Mutations in a minibinder against bacterial ATP synthase subunit delta

Target, ATP synthase subunit delta from bacteria: MSQDTIVAKRYAKALFELAKEQNKIAQVEEELKFIVAVLKENSDLHKLIKHPGIGTVSKTALLKNIFESQLSEITFSTLLLLIDKGREELLESLVGYFVTIASEALGQAKAIVYTPVVLQQAELDHIAATFSQLVGKQIRVETAIDTSLLGGIKVRIGDRLYDGSLSGKLDRLQKSLNSTQAL
Starting binder, the first template: MKLEEAIKKADKWMEENGFSPENPEKYLEYGAIYLKAYFILGDKKLLKKAKEIFKKAIEELEKKQ

Predicted structure:
Amino acid sequence: MSQDTIVAKRYAKALFELAKEQNKIAQVEEELKFIVAVLKENSDLHKLIKHPGIGTVSKTALLKNIFESQLSEITFSTLLLLIDKGREELLESLVGYFVTIASEALGQAKAIVYTPVVLQQAELDHIAATFSQLVGKQIRVETAIDTSLLGGIKVRIGDRLYDGSLSGKLDRLQKSLNSTQAL
Amino acid sequence: MKLEEAIKKADKWMEENGFSPENPEKYLEYGAIYLKAYFILGDKKLLKKAKEIFKKAIEELEKKQ
Repeated sequence: MSQDTIVAKRYAKALFELAKEQNKIAQVEEELKFIVAVLKENSDLHKLIKHPGIGTVSKTALLKNIFESQLSEITFSTLLLLIDKGREELLESLVGYFVTIASEALGQAKAIVYTPVVLQQAELDHIAATFSQLVGKQIRVETAIDTSLLGGIKVRIGDRLYDGSLSGKLDRLQKSLNSTQAL
Repeated sequence: MKLEEAIKKADKWMEENGFSPENPEKYLEYGAIYLKAYFILGDKKLLKKAKEIFKKAIEELEKKQ
């Protein structure tokens, strides 16, 4: 493993642990993807950030003006740390490693939605958002049709089963489904 | 500084100076203003201006080699 690879992985792991402590893993992943997308769309900006002829103070000001208001503190501080250590060329590798680490952590939260009828994508997105807030993890939704569910839904996440008796958002979704079926 | 005031300041600088080779820090400052404005407003003209400024900044840095 190259020295650059080892260093990039260390930065990604450190940022992941901070994001985990703050319950911001998904947010930080999206912020890192945003940075990569901006630099891909703006290759001359990317060259400027890496350019040895631009001093650290100027690179820091550039990143602050572009990104500070768009990023969480821990993501932005990580960018500045790369600049301070002269390791700005590791940015893309850092993001790649973070996405890998986060995908493994987030991929454990699979939700199986049992319904008597096929759900629309908008309803599945709502379920994913609701349970993502509840469990603090990104949710990958899979569906299974269970015709024995007379107007109800059930959601399984790991060893836990949530049914339509839950108050709040799941109950509102179940009522919406019952209304659609009656029509 | 308000976003519209920042854009106006950048536009005025560009009009008065064009792509002057002698102040690359202004390229960075105004390029960042246009790019940030693009994130907020979605106006692709702002993105195009940011790209032009960043391109000129690189060209000027490479001329000094």

Every structure and every outcome on this page was computed, not measured.

1. The first candidate carried Leu28Ile/Phe39Leu, both in binder helix 2, and came out level with the template in the prediction. Leu28 had rested against target Leu48, Ile54 and Leu62; Ile28 kept the two leucines but lost Ile54. Phe39 had covered Phe34, Val38, Ile66 and Gln70, and Leu39 kept only Phe34 and Val38. Binder Lys51 also lost its salt bridge with target Glu41, while Glu25 gained a hydrogen bond to Ser58. Both new side chains are still hydrophobic, which may be why so little changed. The starting design stayed the template.

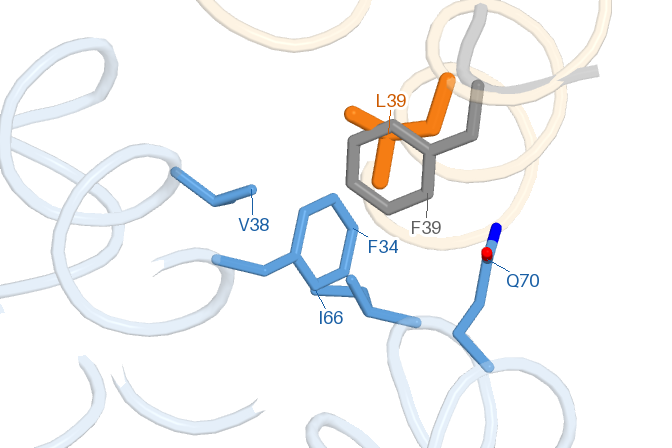
Close-up of Phe39Leu, with the old side chain in gray, the new one in orange and target residues Phe34, Val38, Ile66 and Gln70 in blue. Here and below, any dashes link polar atoms that lie close in one sampled model; some don't hold up in repeat predictions, and the text doesn't count them.

2. Lys36Glu/Ile58Trp/Gln65Arg underperformed the template by a wide margin in silico. Position 36 is in helix 2, 58 in helix 3 and 65 in the loop after it. Glu36 formed a hydrogen bond to target Ser69, where Lys36 had only grazed Asn65 and Ser69. Trp58 kept Lys47 and Leu48, gave up Asp44 and reached His51, and Arg65 had no lasting contact. Binder Glu62 gained a hydrogen bond to His51. The contacts show no clear cause, and the three mutations cannot be separated. The template was unchanged.

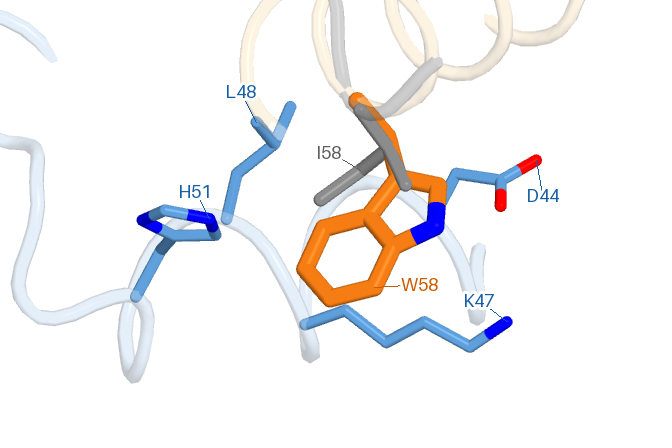
Close-up of Ile58Trp, with target residues Asp44, Lys47, Leu48 and His51.

3. Next came Leu47Trp/Ile58Asn/Leu61Thr, all in helix 3, and this candidate fell behind the template in the prediction. Trp47 settled against target Glu41, which Leu47 had only brushed. Asn58 still touched Asp44, Lys47 and Leu48 and added hydrogen bonds to Asp44, to both its side chain and its backbone. Thr61 kept His51 but lost Ile54, and binder Leu28 lost Ile54 too. The Lys51 salt bridge with Glu41 also disappeared. Swapping two hydrophobic side chains for polar ones probably cost more than the new hydrogen bonds returned. The template stayed as it was.

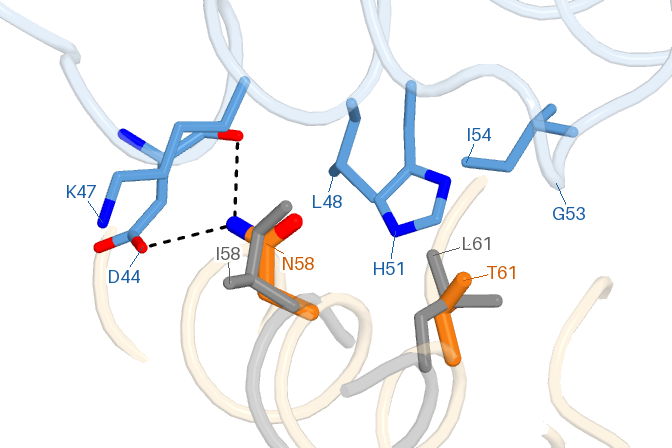
Close-up of Ile58Asn/Leu61Thr, with target residues Asp44, Lys47, Leu48, His51, Gly53 and Ile54.

4. With Leu28Lys/Leu47Tyr/Phe54Ser, the candidate came out far behind the template. The model did not place this binder reliably on the target, so its new contacts cannot be read. In the template, Leu28 lay against target Leu48, Ile54 and Leu62, and Phe54 against Asp44, Leu45 and Leu48; Leu47 was marginal. A charged lysine and a small, polar serine are likely poor replacements for hydrophobic side chains facing leucines and an isoleucine, though the mutations were never tested apart. The starting design remained the template.

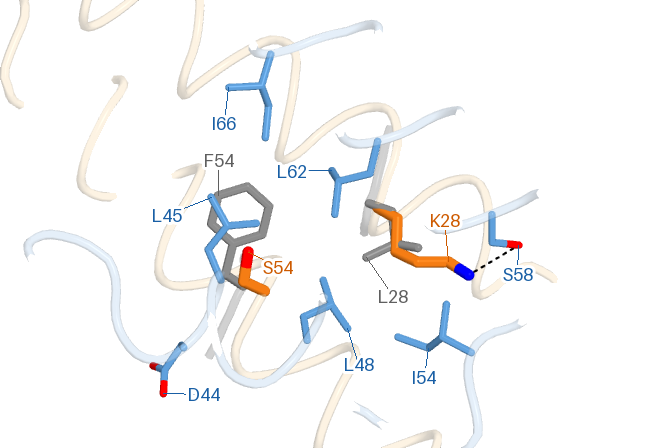
Close-up of Leu28Lys/Phe54Ser, with target residues Asp44, Leu45, Leu48, Ile54, Ser58, Leu62 and Ile66.

5. Glu25Arg/Leu28Ile/Lys55Tyr underperformed in silico. Arg25, in helix 2, stayed at the margin of target Ser58, just as Glu25 had. Ile28 again held Leu48 and Leu62 without Ile54. In helix 3, Tyr55 made fuller contact with Asp44 than Lys55 had. One possible reason is charge: a lysine near an acidic aspartate is a natural pairing, and tyrosine gives that up. The starting design was kept.

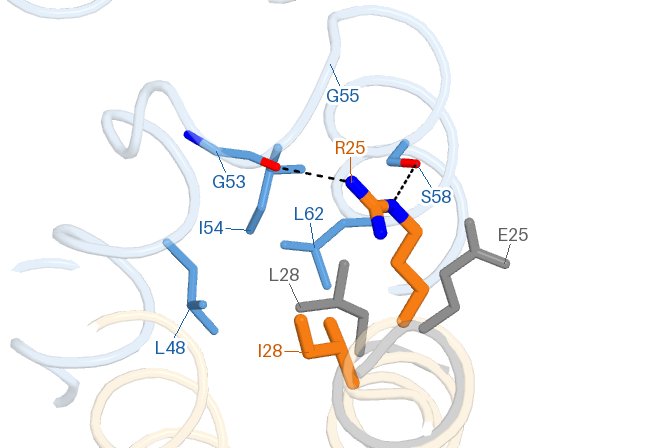
Close-up of Glu25Arg/Leu28Ile, with target residues Leu48, Gly53, Ile54, Gly55, Ser58 and Leu62.

6. Leu28Met/Lys36Arg, two mutations in helix 2, outperformed the template and replaced it. Met28 kept target Ile54 and Leu62, though its contact with Leu48 was no longer seen. Arg36 formed a hydrogen bond to the backbone of Asn65, a residue that Lys36 had only skimmed. That added polar contact may have helped, but the two mutations came together and neither can be credited alone.

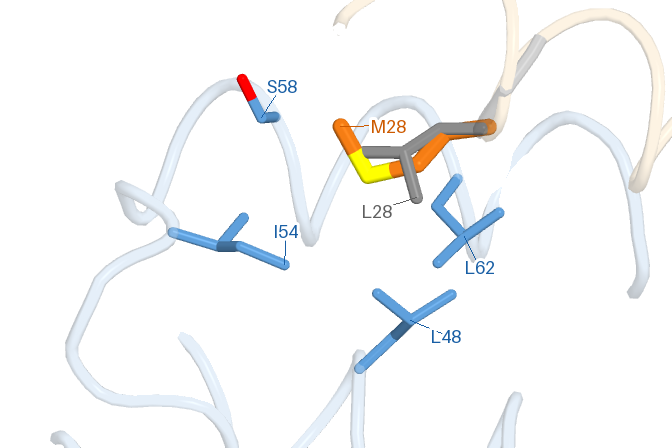
Close-up of Leu28Met, with target residues Leu48, Ile54, Ser58 and Leu62.

7. On the new template, Phe39Leu was tried by itself and drew level in the prediction. As before, Leu39 held on to target Phe34 and Val38 and let go of Ile66 and Gln70. Elsewhere, binder Phe54 picked up Leu62 and Lys51 lost Asn42. Leucine is smaller than phenylalanine but just as greasy, which probably explains why the lost contacts cost so little. The template did not change.

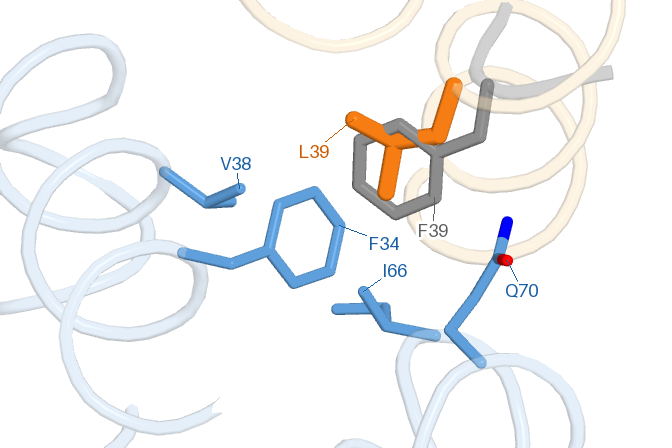
Close-up of Phe39Leu, with target residues Phe34, Val38, Ile66 and Gln70.

8. Phe39Leu/Ile58Met also came out even with the template. Leu39 behaved as it had alone. Met58 kept all three of Ile58's partners, target Asp44, Lys47 and Leu48, and added His51. Phe54 again reached Leu62, while the salt bridge between binder Lys51 and target Glu41 was lost. One hydrophobic side chain had replaced another at each position, which fits a result with no real change. The template stayed in place.

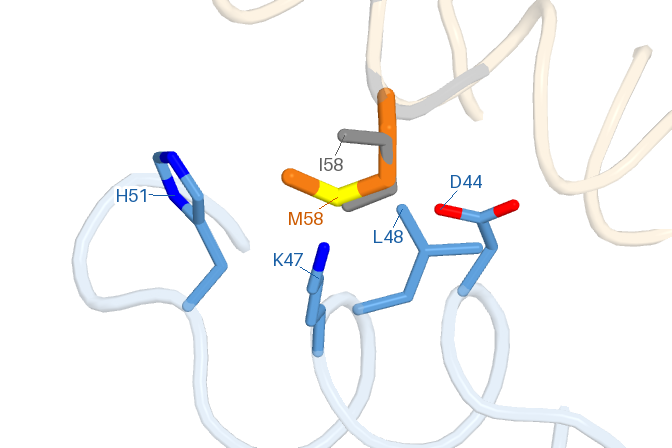
Close-up of Ile58Met, with target residues Asp44, Lys47, Leu48 and His51.

9. The candidate with Phe54Ile/Ile58Asn/Leu61Trp, all in helix 3, came out far behind. Ile54 touched the same target residues as Phe54 (Asp44, Leu45 and Leu48), and Trp61 the same as Leu61 (His51 and Ile54). Asn58 gained a hydrogen bond to Asp44 but lost Lys47, and binder Lys51 let go of both Glu41 and Asn42. A polar side chain at 58 may again have been a burden, but the contacts do not account for so large a drop. The template was retained.

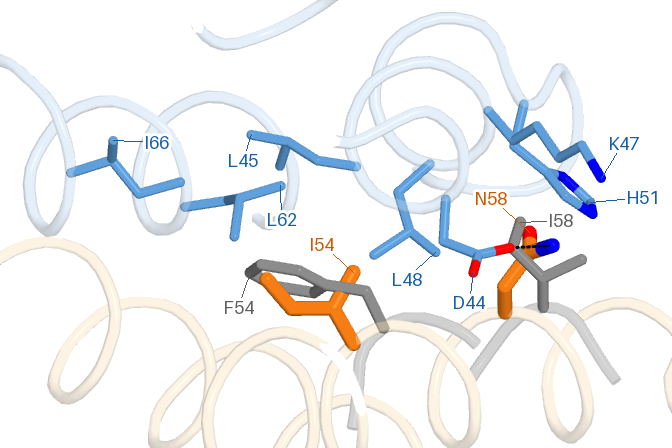
Close-up of Phe54Ile/Ile58Asn, with target residues Asp44, Leu45, Lys47, Leu48, His51, Leu62 and Ile66.

10. Pro21Ser came out ahead in the prediction and became the template. Position 21 is in a binder loop, and neither the proline nor the serine had a steady contact with the target. The differences appeared in helix 2, where Glu25 formed a hydrogen bond to target Ser58 and Met28 came to rest against the same residue. The mutation may have acted indirectly, through the binder's own shape, but the contacts cannot confirm that.

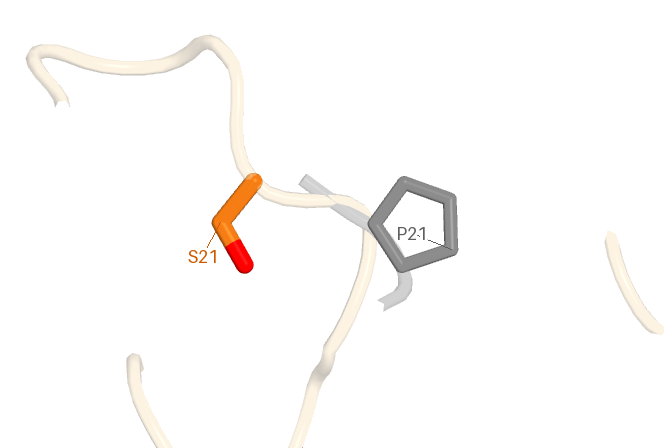
Close-up of Pro21Ser, with the old binder laid onto the new pose and no target residue close enough to be drawn.

11. Met28Val/Ala32Gln, both in helix 2, underperformed badly in silico. Val28 kept target Leu48 and Leu62 but lost Ile54 and Ser58, which Met28 had also touched. Gln32 kept Asn65, exchanged Ile66 for Leu62, and put a polar side chain where a small hydrophobic one had been. Further along the helix, Phe39 lost Phe34 and Gln70. The shorter valine and the polar glutamine may both have weakened the modelled hydrophobic packing, in shares that cannot be told apart. The template carried over.

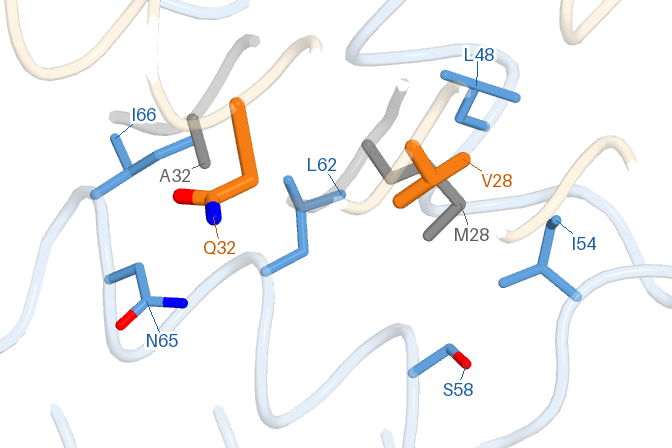
Close-up of Met28Val/Ala32Gln, with target residues Leu48, Ile54, Ser58, Leu62, Asn65 and Ile66.

12. Phe39Leu/Ile58Tyr/Leu61Val outperformed the template and took its place. Leu39 kept target Phe34 and Val38. Tyr58 lost Asp44, held Lys47 and Leu48, and gained His51. Val61 kept both of Leu61's partners, His51 and Ile54. Around them, binder Leu35 reached Asn42, Phe54 reached Leu62 and Gln65 reached His51, while Met28 lost Ser58 and Lys51 its salt bridge with Glu41. Tyrosine is both aromatic and polar, which may suit the mixed surface of Lys47, Leu48 and His51, but the gain belongs to the set.

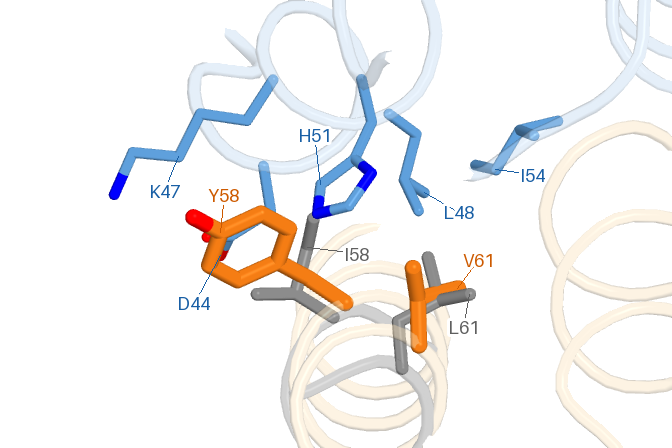
Close-up of Ile58Tyr/Leu61Val, with target residues Asp44, Lys47, Leu48, His51 and Ile54.

13. Met28Phe, tested alone, fell behind the template. Phe28 kept target Leu48 and Ile54 and touched Ser58, but lost Leu62. Binder Lys51 gained a hydrogen bond to the backbone of Glu41, which did not make up the difference. The bulky, rigid ring probably fits this spot less well than flexible methionine. Met28 stayed in the template.

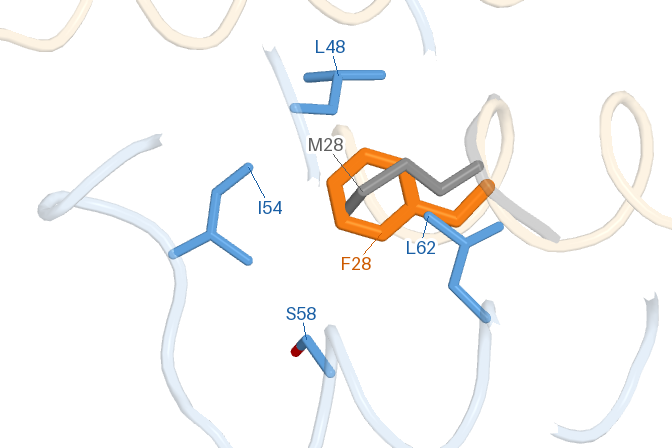
Close-up of Met28Phe, with target residues Leu48, Ile54, Ser58 and Leu62.

14. Glu62Arg, in helix 3, made no real difference in silico. Glu62 had a hydrogen bond to target His51, and Arg62 had no steady contact at all. That hydrogen bond therefore seems to add little to the predicted binding. The template was left alone.

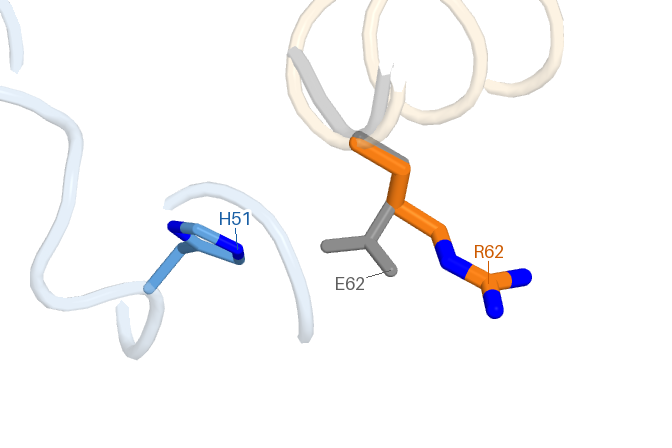
Close-up of Glu62Arg, with target residue His51.

15. Ala32Leu/Ile33Leu/Lys55Asn came out far behind, again without a reliable placement on the target. In the template, Ala32 sat against target Asn65 and Ile66, Ile33 barely met Asn65, and Lys55 lay against Asp44. Leucine is larger than alanine and may crowd position 32, while asparagine removes the positive charge beside Asp44; which mattered more is unknown. The template held.

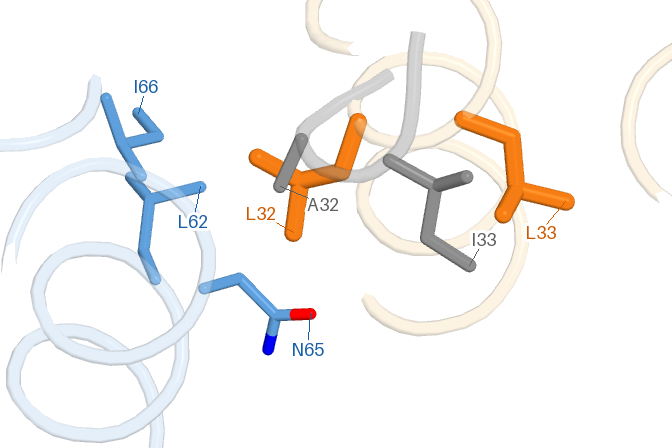
Close-up of Ala32Leu/Ile33Leu, with target residues Leu62, Asn65 and Ile66.

16. Val61Ala matched the template in the prediction. Ala61 still touched target His51 and Ile54, and Met28 regained Ser58. A small hydrophobic side chain appears to be enough here. Val61 was kept.

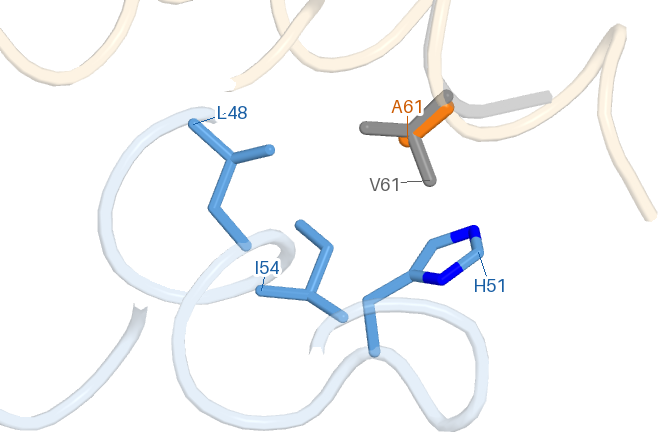
Close-up of Val61Ala, with target residues Leu48, His51 and Ile54.

17. For Tyr38Phe, in helix 2, the result was also a tie. Neither side chain had a steady contact with the target, which fits the lack of effect. Binder Lys51 regained its salt bridge with Glu41, with no visible benefit. Tyr38 stayed.

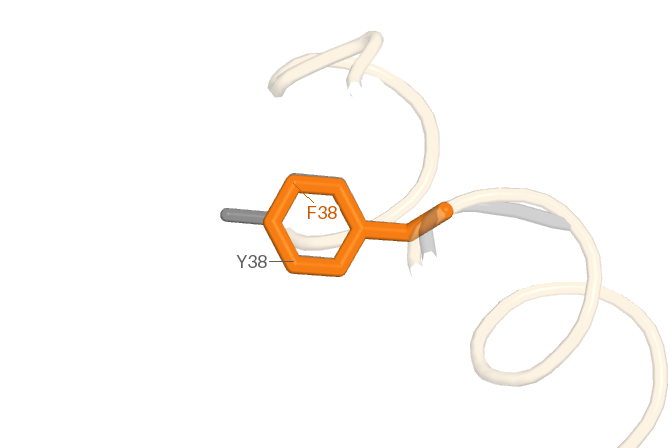
Close-up of Tyr38Phe, with no target residue close enough to be drawn.

18. Leu35Lys/Phe54Trp/Gln65Met fell far behind the template, and the model gave no dependable placement. The template's Leu35 touched target Asn42 and Ile66, Phe54 touched Asp44, Leu45, Leu48 and Leu62, and Gln65 touched His51. A charged lysine facing Ile66 is the likeliest problem, although the three mutations were not separated.

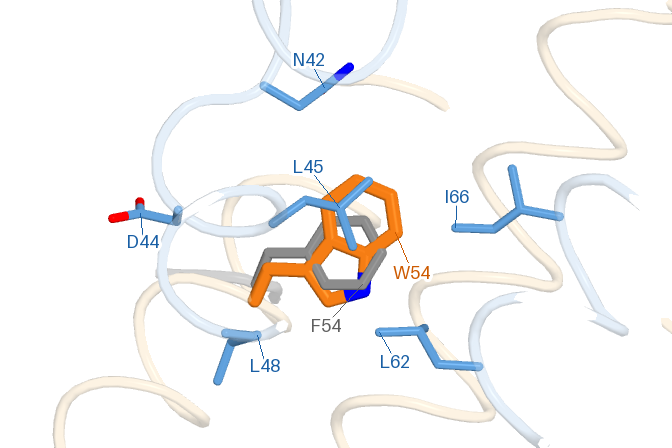
Close-up of Phe54Trp, with target residues Asn42, Asp44, Leu45, Leu48, Leu62 and Ile66.

The best design overall was the candidate from paragraph 12, which came out far ahead of the starting binder in the prediction. It differs by Pro21Ser, Leu28Met, Lys36Arg, Phe39Leu, Ile58Tyr and Leu61Val: MKLEEAIKKADKWMEENGFSSENPEKYMEYGAIYLRAYLILGDKKLLKKAKEIFKKAYEEVEKKQ

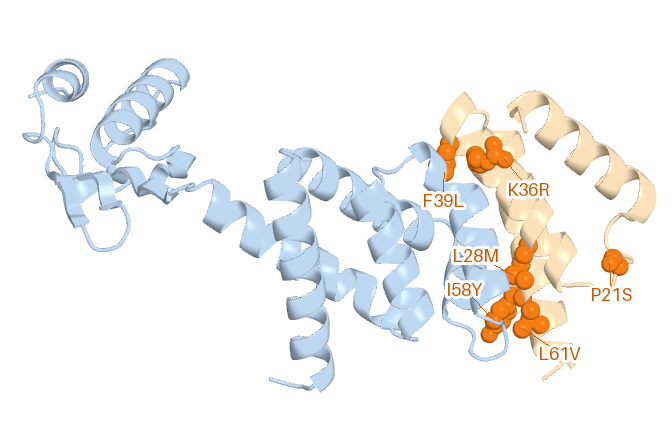
The whole final complex, with the target in pale blue, the binder in pale orange and the side chains that differ from the start as orange spheres.

What this target wants from a binder, as far as the predictions go, is a hydrophobic face built from two helices. Target Leu48, Ile54, Leu62 and Ile66 form its greasy center, met by binder positions 28, 32, 35, 54 and 61. The predictions favor methionine over phenylalanine at 28, and a small hydrophobic residue at 61, where valine and alanine tied. Leucine serves as well as phenylalanine at 39. Alanine at 32, leucine at 35 and phenylalanine at 54 are best left alone: every candidate that changed them fell far behind, though always with other mutations.

Around that center, polar chemistry has a place. Arg36 beside Asn65 and Tyr58 beside Lys47 and His51 both arrived in sets that came out ahead, so their own shares are unknown. Lys55 suits acidic Asp44, and both candidates that replaced it did worse, again in company. The Glu62 hydrogen bond to His51 looks dispensable, and the Lys51 salt bridge with Glu41 came and went without tracking the outcome.

The main thing to avoid is a polar or charged side chain in the greasy center, even when it brings a new hydrogen bond, as Asn58 did in two candidates that fell behind. Finally, Pro21Ser shows that a position with no target contact can still matter to the prediction.